# Substitutions in an antibody Fv against the NPR1 BTB domain

The target, the BTB domain of Malus hupehensis NPR1: SDADIVVEGIPVGVHRCILASRSGFFRELFKREKGSSGKEDRPKYCMSDFLPYGDVGYEAFLVFLSYVYTGKLKPSP

The starting Fv: VH: QVQLQQSGAEVMKPGASVKISCKGTGYYSTFIVYEWVKQRPGHGLERIGEILPFFDILNYNEKFRGKATFTADKSSKTAYMQLSSLTSEDSAVYYCARYDVLVYGDEYWGQGTSVTVSS VL: DVLMTQTPLSLPVSLGDQASISCRSSQSLVDDDGENFLEWYLQKPGQSPKLLIYKASNRASGVPDRFSGSGSGTDFTLKISRVEAEDLGVYYCFQDYTANATFGGGTKLEIK

Predicted complex (target, then binder):
């Protein structure tokens, strides 16, 4: 992984190229934002700053990431 | 209960384009997915593709790439599908369905939109 | 594309009978975690499709327990333990294992 997406204060390691290839939202996010850290090798993106509709829970986000990485429509329970 | 209301029936000429809307009510979250399905008489159900509006993720079945274009308006909770360069093969009932990636087993369907392409 | 073959094409029953519908895929639908990406839908006459079963064996919200799904890999079965009038219609299996997700051809459940 090459970046952290922070959800409920917990960093989740991601691959920006994978997210950007699958999602126009992340593509724009990574183009326009360096992340909140600025001073570390590893950019951090606080998810609550970018998704104002509904709160994003940590467990929910992990399920969603699994969906994005695998391309499957419905996550395992 | 969640309801999906689709736009009304369309009678179109060959070569035209049509845009079908699917407006949802009730629960709406960041992880909503809209799916589109085609049903021609005698051909059963065909999956067209899906859109995740908040993440700008669009997945088209290959057969419909170039035929269907998905958009969505998050503020009005409405998804759209445009069909281009209509032929008689596009005459069908088109359904939208909506689910939340995180709420397994809850899937809601619109009433269907009939498109008739007269030659 | 993954070909989804359903049998039978038409299944006449009497109310109260057990019904069994088969779906076979041209490739495996099981992932590395053992999950099967197979769903069952019912479309009643004049209505939109409704999700019955997801991940091969899990009932969707509000689906009666007389519906059960089983199978893995390429062979899947939907069973209805006691058919009621509201169960009549066309049943479709559906795979979303691949990006080109596909439906089976359908099985019509109808009264003898």

Numbering is sequential along each chain. Antibody residues carry VH or VL, and all others belong to the target. Every structure and effect on binding here is a computer prediction, not a measurement.

The site includes helical residues F25, F26, A60, V63, F64 and Y67, with loop residues around S23, L51 to V56, and G71 to S76. Each trial is compared with the incumbent, the best design so far, initially the starting Fv.

## Trial 1: VH I57->V

Problem: What does VH I57->V, a shorter branched side chain in CDR-H2, do?

Solution: The predicted effect is neutral. Valine still touches S23 and adds Y67, while contacts with K72, S76 and P77 lapse elsewhere. The incumbent stays.

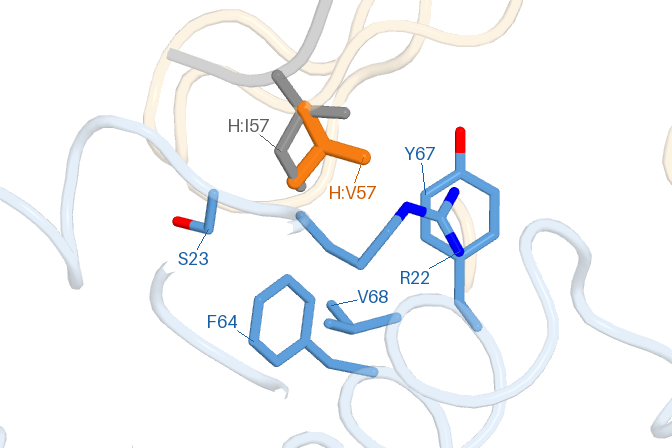
VH I57->V near S23 and Y67, with the old side chain gray, the new one orange and target residues blue. Throughout, dashed lines are the polar contacts of just the one model drawn; the description keeps to bonds found in a majority of the models.

## Trial 2: VL Y97->L

Problem: How does VL Y97->L, aromatic to aliphatic in CDR-L3, fare?

Solution: It comes out level in the prediction and is not kept. Tyrosine lies against K72, whereas leucine meets L73, so one nonpolar contact seems to replace another.

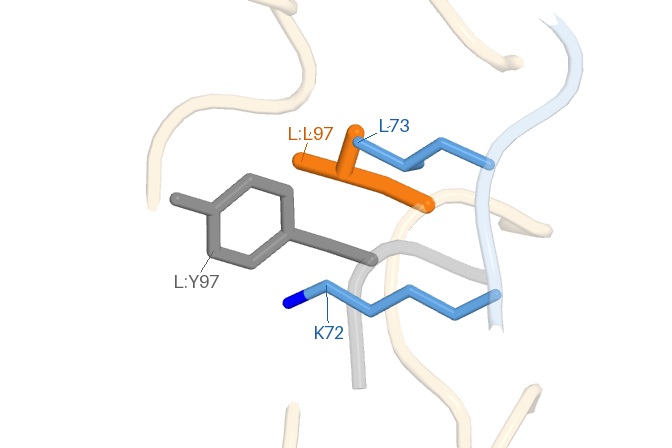
VL Y97->L beside K72 and L73.

## Trial 3: VH F54->Q

Problem: What follows from VH F54->Q, which puts an amide in CDR-H2?

Solution: Computed binding hardly changes. Glutamine rests on P52 instead of Y53, and the VH K74 backbone gains a hydrogen bond to Y53. The ring appears dispensable, but the incumbent stands.

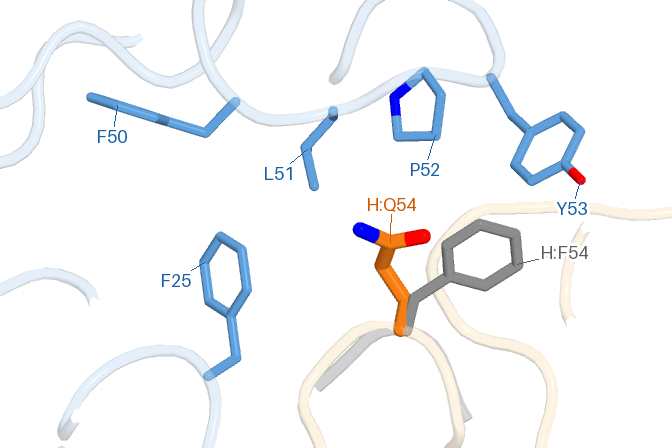
VH F54->Q beside P52 and Y53.

## Trial 4: VH I57->L/VL K55->L

Problem: What happens with VH I57->L/VL K55->L, a leucine in each second CDR?

Solution: The pair ties in the prediction and is set aside. VH L57 reaches beyond S23 to R22, F64, Y67 and V68. VL L55 touches P75 but loses lysine's hydrogen bonds to the K74 and P75 backbone. Gains and losses may cancel.

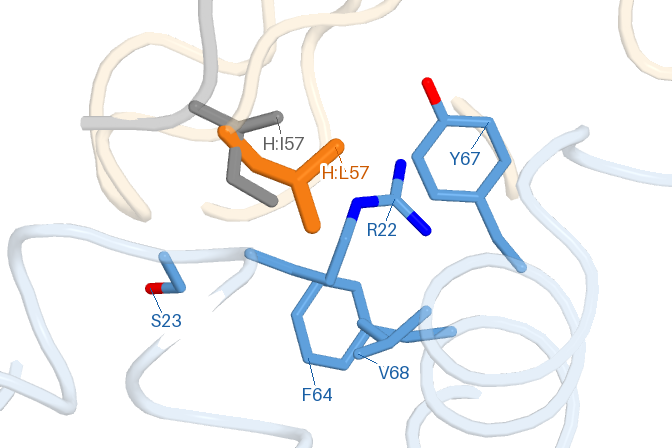
VH I57->L among R22, S23, F64, Y67 and V68.

## Trial 5: VH F31->W

Problem: How does VH F31->W, a larger aromatic in CDR-H1, compare?

Solution: The predicted effect is negligible. Tryptophan keeps V56 and F64 and adds A60 and F61, but VH Y28 loses Y53 and VH L102 loses V63. The bulk seems tolerated without net benefit, and phenylalanine remains.

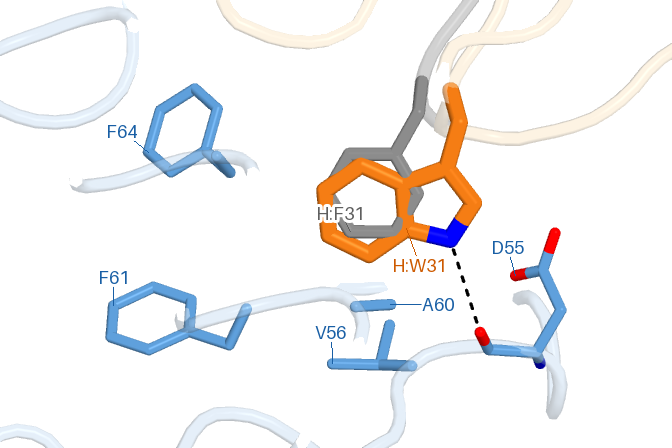
VH F31->W among V56, A60, F61 and F64.

## Trial 6: VH F55->Y

Problem: Does the hydroxyl added to CDR-H2 by VH F55->Y matter?

Solution: It is computed to make little difference. Tyrosine preserves the main-chain hydrogen bonds to S23, G24 and F25 and the packing against F26, L51 and F64, giving up only the packing on F25. The incumbent holds.

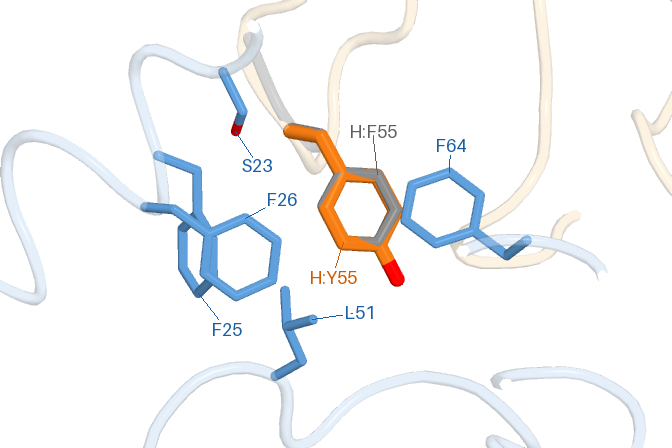
VH F55->Y among F25, F26, L51 and F64.

## Trial 7: VH F54->L/VH D56->N

Problem: What comes of VH F54->L/VH D56->N, which removes a ring and a charge from CDR-H2?

Solution: The pair comes out behind in the prediction and is dropped. In the incumbent, VH F54 lies on Y53 and VH D56 hydrogen-bonds to G24, backbone to backbone. The variant cannot be placed reliably, so contacts offer no explanation and neither substitution can be singled out.

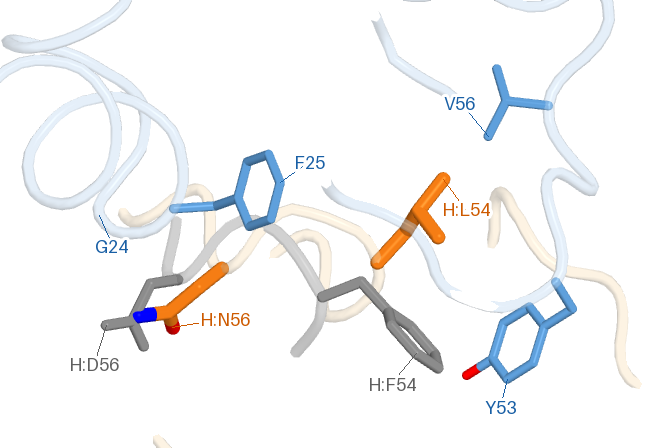
VH F54->L/VH D56->N near G24, F25 and Y53.

## Trial 8: VL D96->L/VL A101->P

Problem: What does VL D96->L/VL A101->P, both in CDR-L3, bring?

Solution: The predicted effect is positive, and this becomes the incumbent. Aspartate touches only L73, while leucine covers L73 and K74. Proline also reaches L73, where alanine has no consistent partner. Nonpolar cover plausibly suits L73 better than a carboxylate, and proline may stiffen the loop, but the credit cannot be divided.

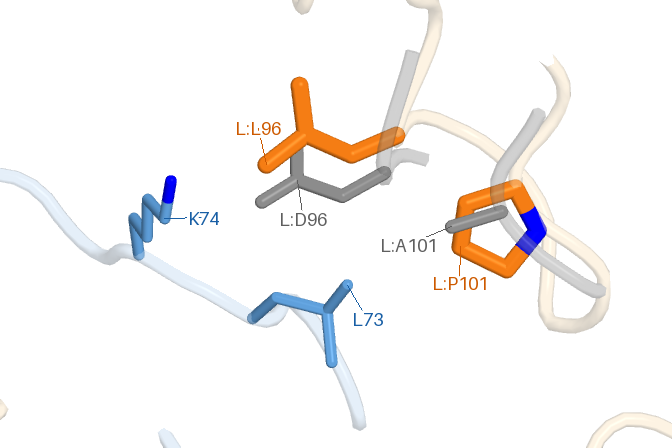
VL D96->L/VL A101->P beside L73 and K74.

## Trial 9: VH V101->L

Problem: What does one more carbon in CDR-H3, VH V101->L, do?

Solution: It comes out far ahead in the prediction and is carried forward. Valine touches P75, whereas leucine settles against F64 and Y67. VH I57 also gains Y67, and VH E50 regains L73. The longer side chain probably buries aromatic helix surface that valine cannot reach.

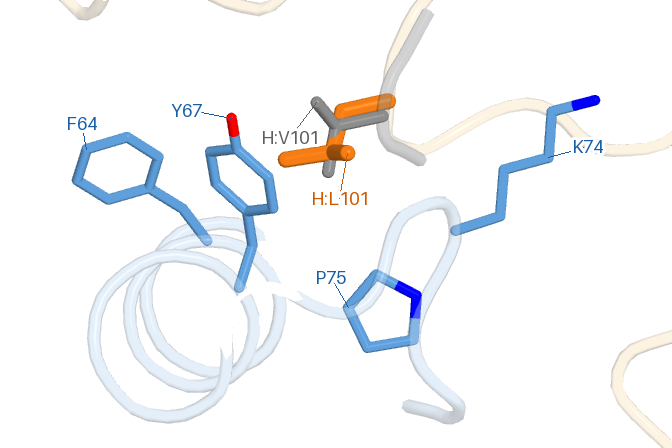
VH V101->L with F64, Y67 and P75.

## Trial 10: VH F31->I

Problem: How does VH F31->I, a branched aliphatic in CDR-H1, fare?

Solution: The prediction is a draw, leaving the incumbent in place. Isoleucine trades V56 and F64 for A60, while VH L52 picks up F64 and VH L102 picks up E59. These neighbors may compensate for the missing ring.

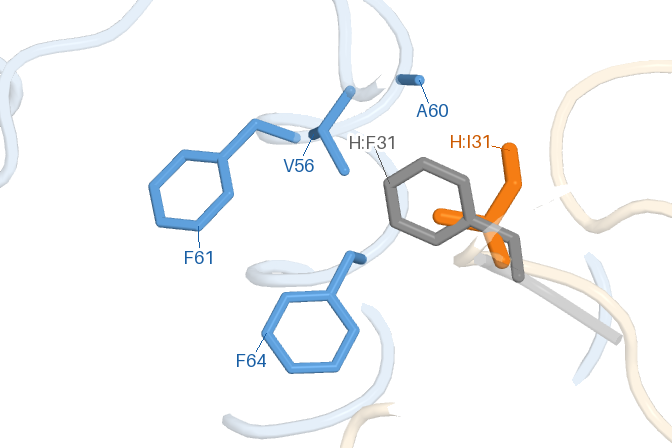
VH F31->I near V56, A60 and F64.

## Trial 11: VH F55->Q

Problem: What results from VH F55->Q, a flexible polar side chain in CDR-H2?

Solution: It is computed to be strongly unfavorable and is discarded. The main-chain hydrogen bonds survive, but packing on F25, F26 and L51 disappears, leaving only F64. Glutamine apparently cannot fill this hydrophobic pocket.

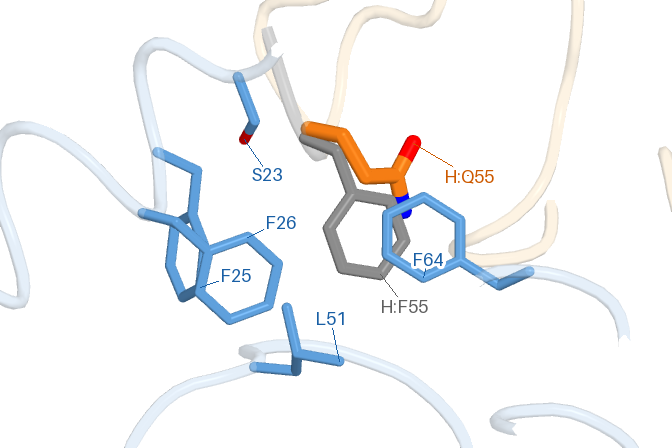
VH F55->Q among F25, F26, L51 and F64.

## Trial 12: VH F31->D

Problem: What about VH F31->D, which brings a negative charge to CDR-H1?

Solution: The predicted effect is sharply negative, so the incumbent stays. Aspartate, like isoleucine, exchanges V56 and F64 for A60, which suggests the cost lies in placing a charge against nonpolar surface. VH L101 also loses F64, and VH F55 loses its hydrogen bond with G24.

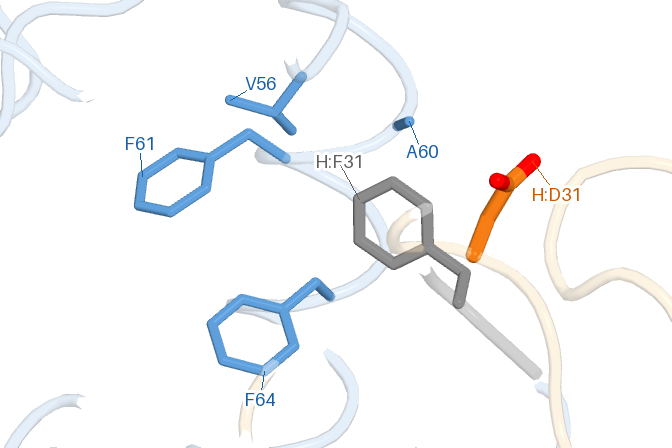
VH F31->D near V56, A60 and F64.

## Trial 13: VL Y97->R

Problem: How does VL Y97->R, a positive charge in CDR-L3, compare?

Solution: It comes out far behind in the prediction and is rejected. Arginine abandons tyrosine's contact with K72 and finds no lasting replacement. Leucine also leaves K72 without penalty, so repulsion from that lysine, or the lack of any substitute packing, is the likelier cause.

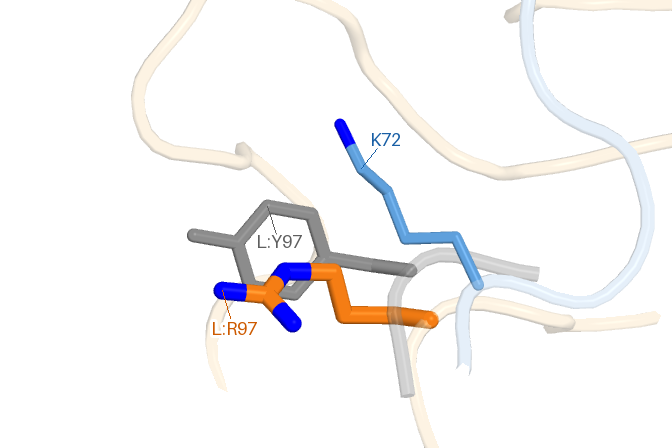
VL Y97->R near K72.

## Trial 14: VH F55->L

Problem: What does VH F55->L, aliphatic but still hydrophobic, do in CDR-H2?

Solution: The computed effect is heavily unfavorable, and phenylalanine stays. Like glutamine, leucine retains the main-chain bonds and F64 but loses F25, F26 and L51. Hydrophobicity alone seems insufficient without a ring's size and flat shape.

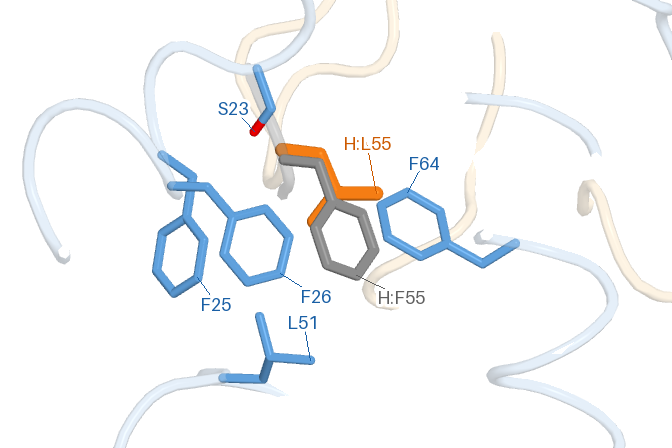
VH F55->L among F25, F26, L51 and F64.

## Trial 15: VH Y99->F

Problem: Does removing a hydroxyl from CDR-H3 with VH Y99->F matter?

Solution: It is computed to be favorable and becomes the incumbent. Tyrosine's starting hydrogen bond to the L73 backbone is already absent by this stage, leaving only packing on K74. Phenylalanine packs against both residues, perhaps sparing the cost of burying a hydroxyl with no target partner.

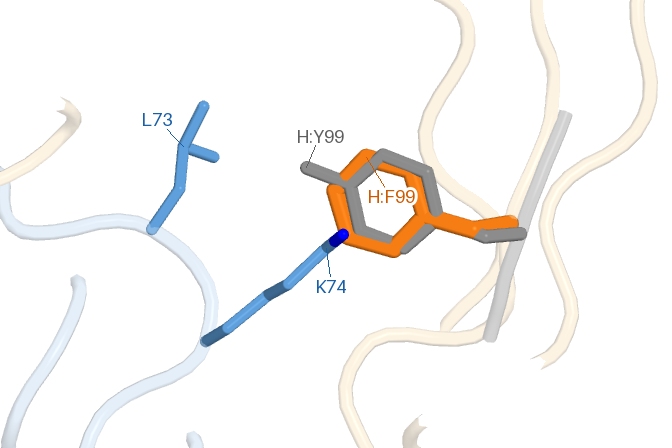
VH Y99->F beside L73 and K74.

## Trial 16: VH F55->N

Problem: What follows from VH F55->N, a short amide in CDR-H2?

Solution: The predicted effect is strongly negative, and the incumbent remains. Asparagine gains a hydrogen bond to Y53 but loses the one with G24, along with packing on F25 and F26. New polar contacts apparently cannot replace the ring.

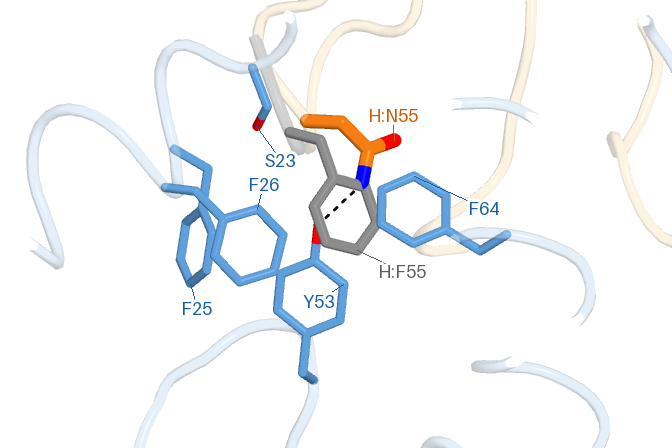
VH F55->N with F25, F26, Y53 and F64.

## Trial 17: VL F37->Y

Problem: What does VL F37->Y, a hydroxyl added in CDR-L1, change?

Solution: Next to nothing, in the prediction, and it is not adopted. Either ring lies against K72 and P75, and the hydroxyl makes no hydrogen bond to the target.

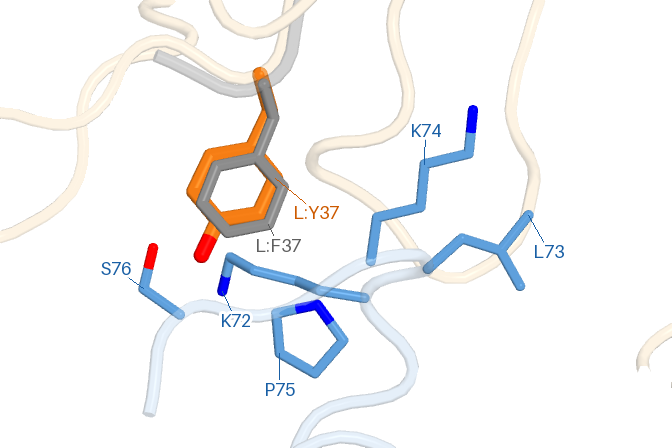
VL F37->Y beside K72 and P75.

## What the target wants

The best design carries VH Y99->F/VH V101->L/VL D96->L/VL A101->P. It comes out far ahead of the start in the prediction, with a confidently modelled interface.

Its sequence: VH: QVQLQQSGAEVMKPGASVKISCKGTGYYSTFIVYEWVKQRPGHGLERIGEILPFFDILNYNEKFRGKATFTADKSSKTAYMQLSSLTSEDSAVYYCARFDLLVYGDEYWGQGTSVTVSS VL: DVLMTQTPLSLPVSLGDQASISCRSSQSLVDDDGENFLEWYLQKPGQSPKLLIYKASNRASGVPDRFSGSGSGTDFTLKISRVEAEDLGVYYCFQLYTANPTFGGGTKLEIK

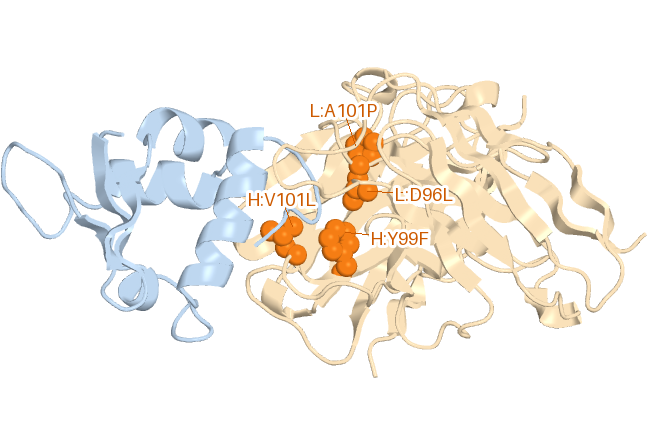
The final complex, with the target pale blue, the Fv pale orange and side chains that differ from the start as orange spheres.

The predictions favor an aromatic ring at VH 55, against F25, F26 and F64, with the surrounding backbone hydrogen-bonded to S23, G24 and F25. They favor leucine at VH 101 to reach F64 and Y67, and a hydrophobic residue, aromatic or aliphatic, at VH 31.

Along L73 and K74, they favor nonpolar cover from VH F99 and VL L96, the latter tested only together with VL P101. VL 97 accepts tyrosine or leucine. The salt bridges from VH E107 and VL E39 to K74 and the hydrogen bond from VH E50 to Y67 appear in both the starting and final models, though no trial substitutes those residues.

The predictions argue against leucine or amides at VH 55, aspartate at VH 31, arginine at VL 97, and the pair VH F54->L/VH D56->N.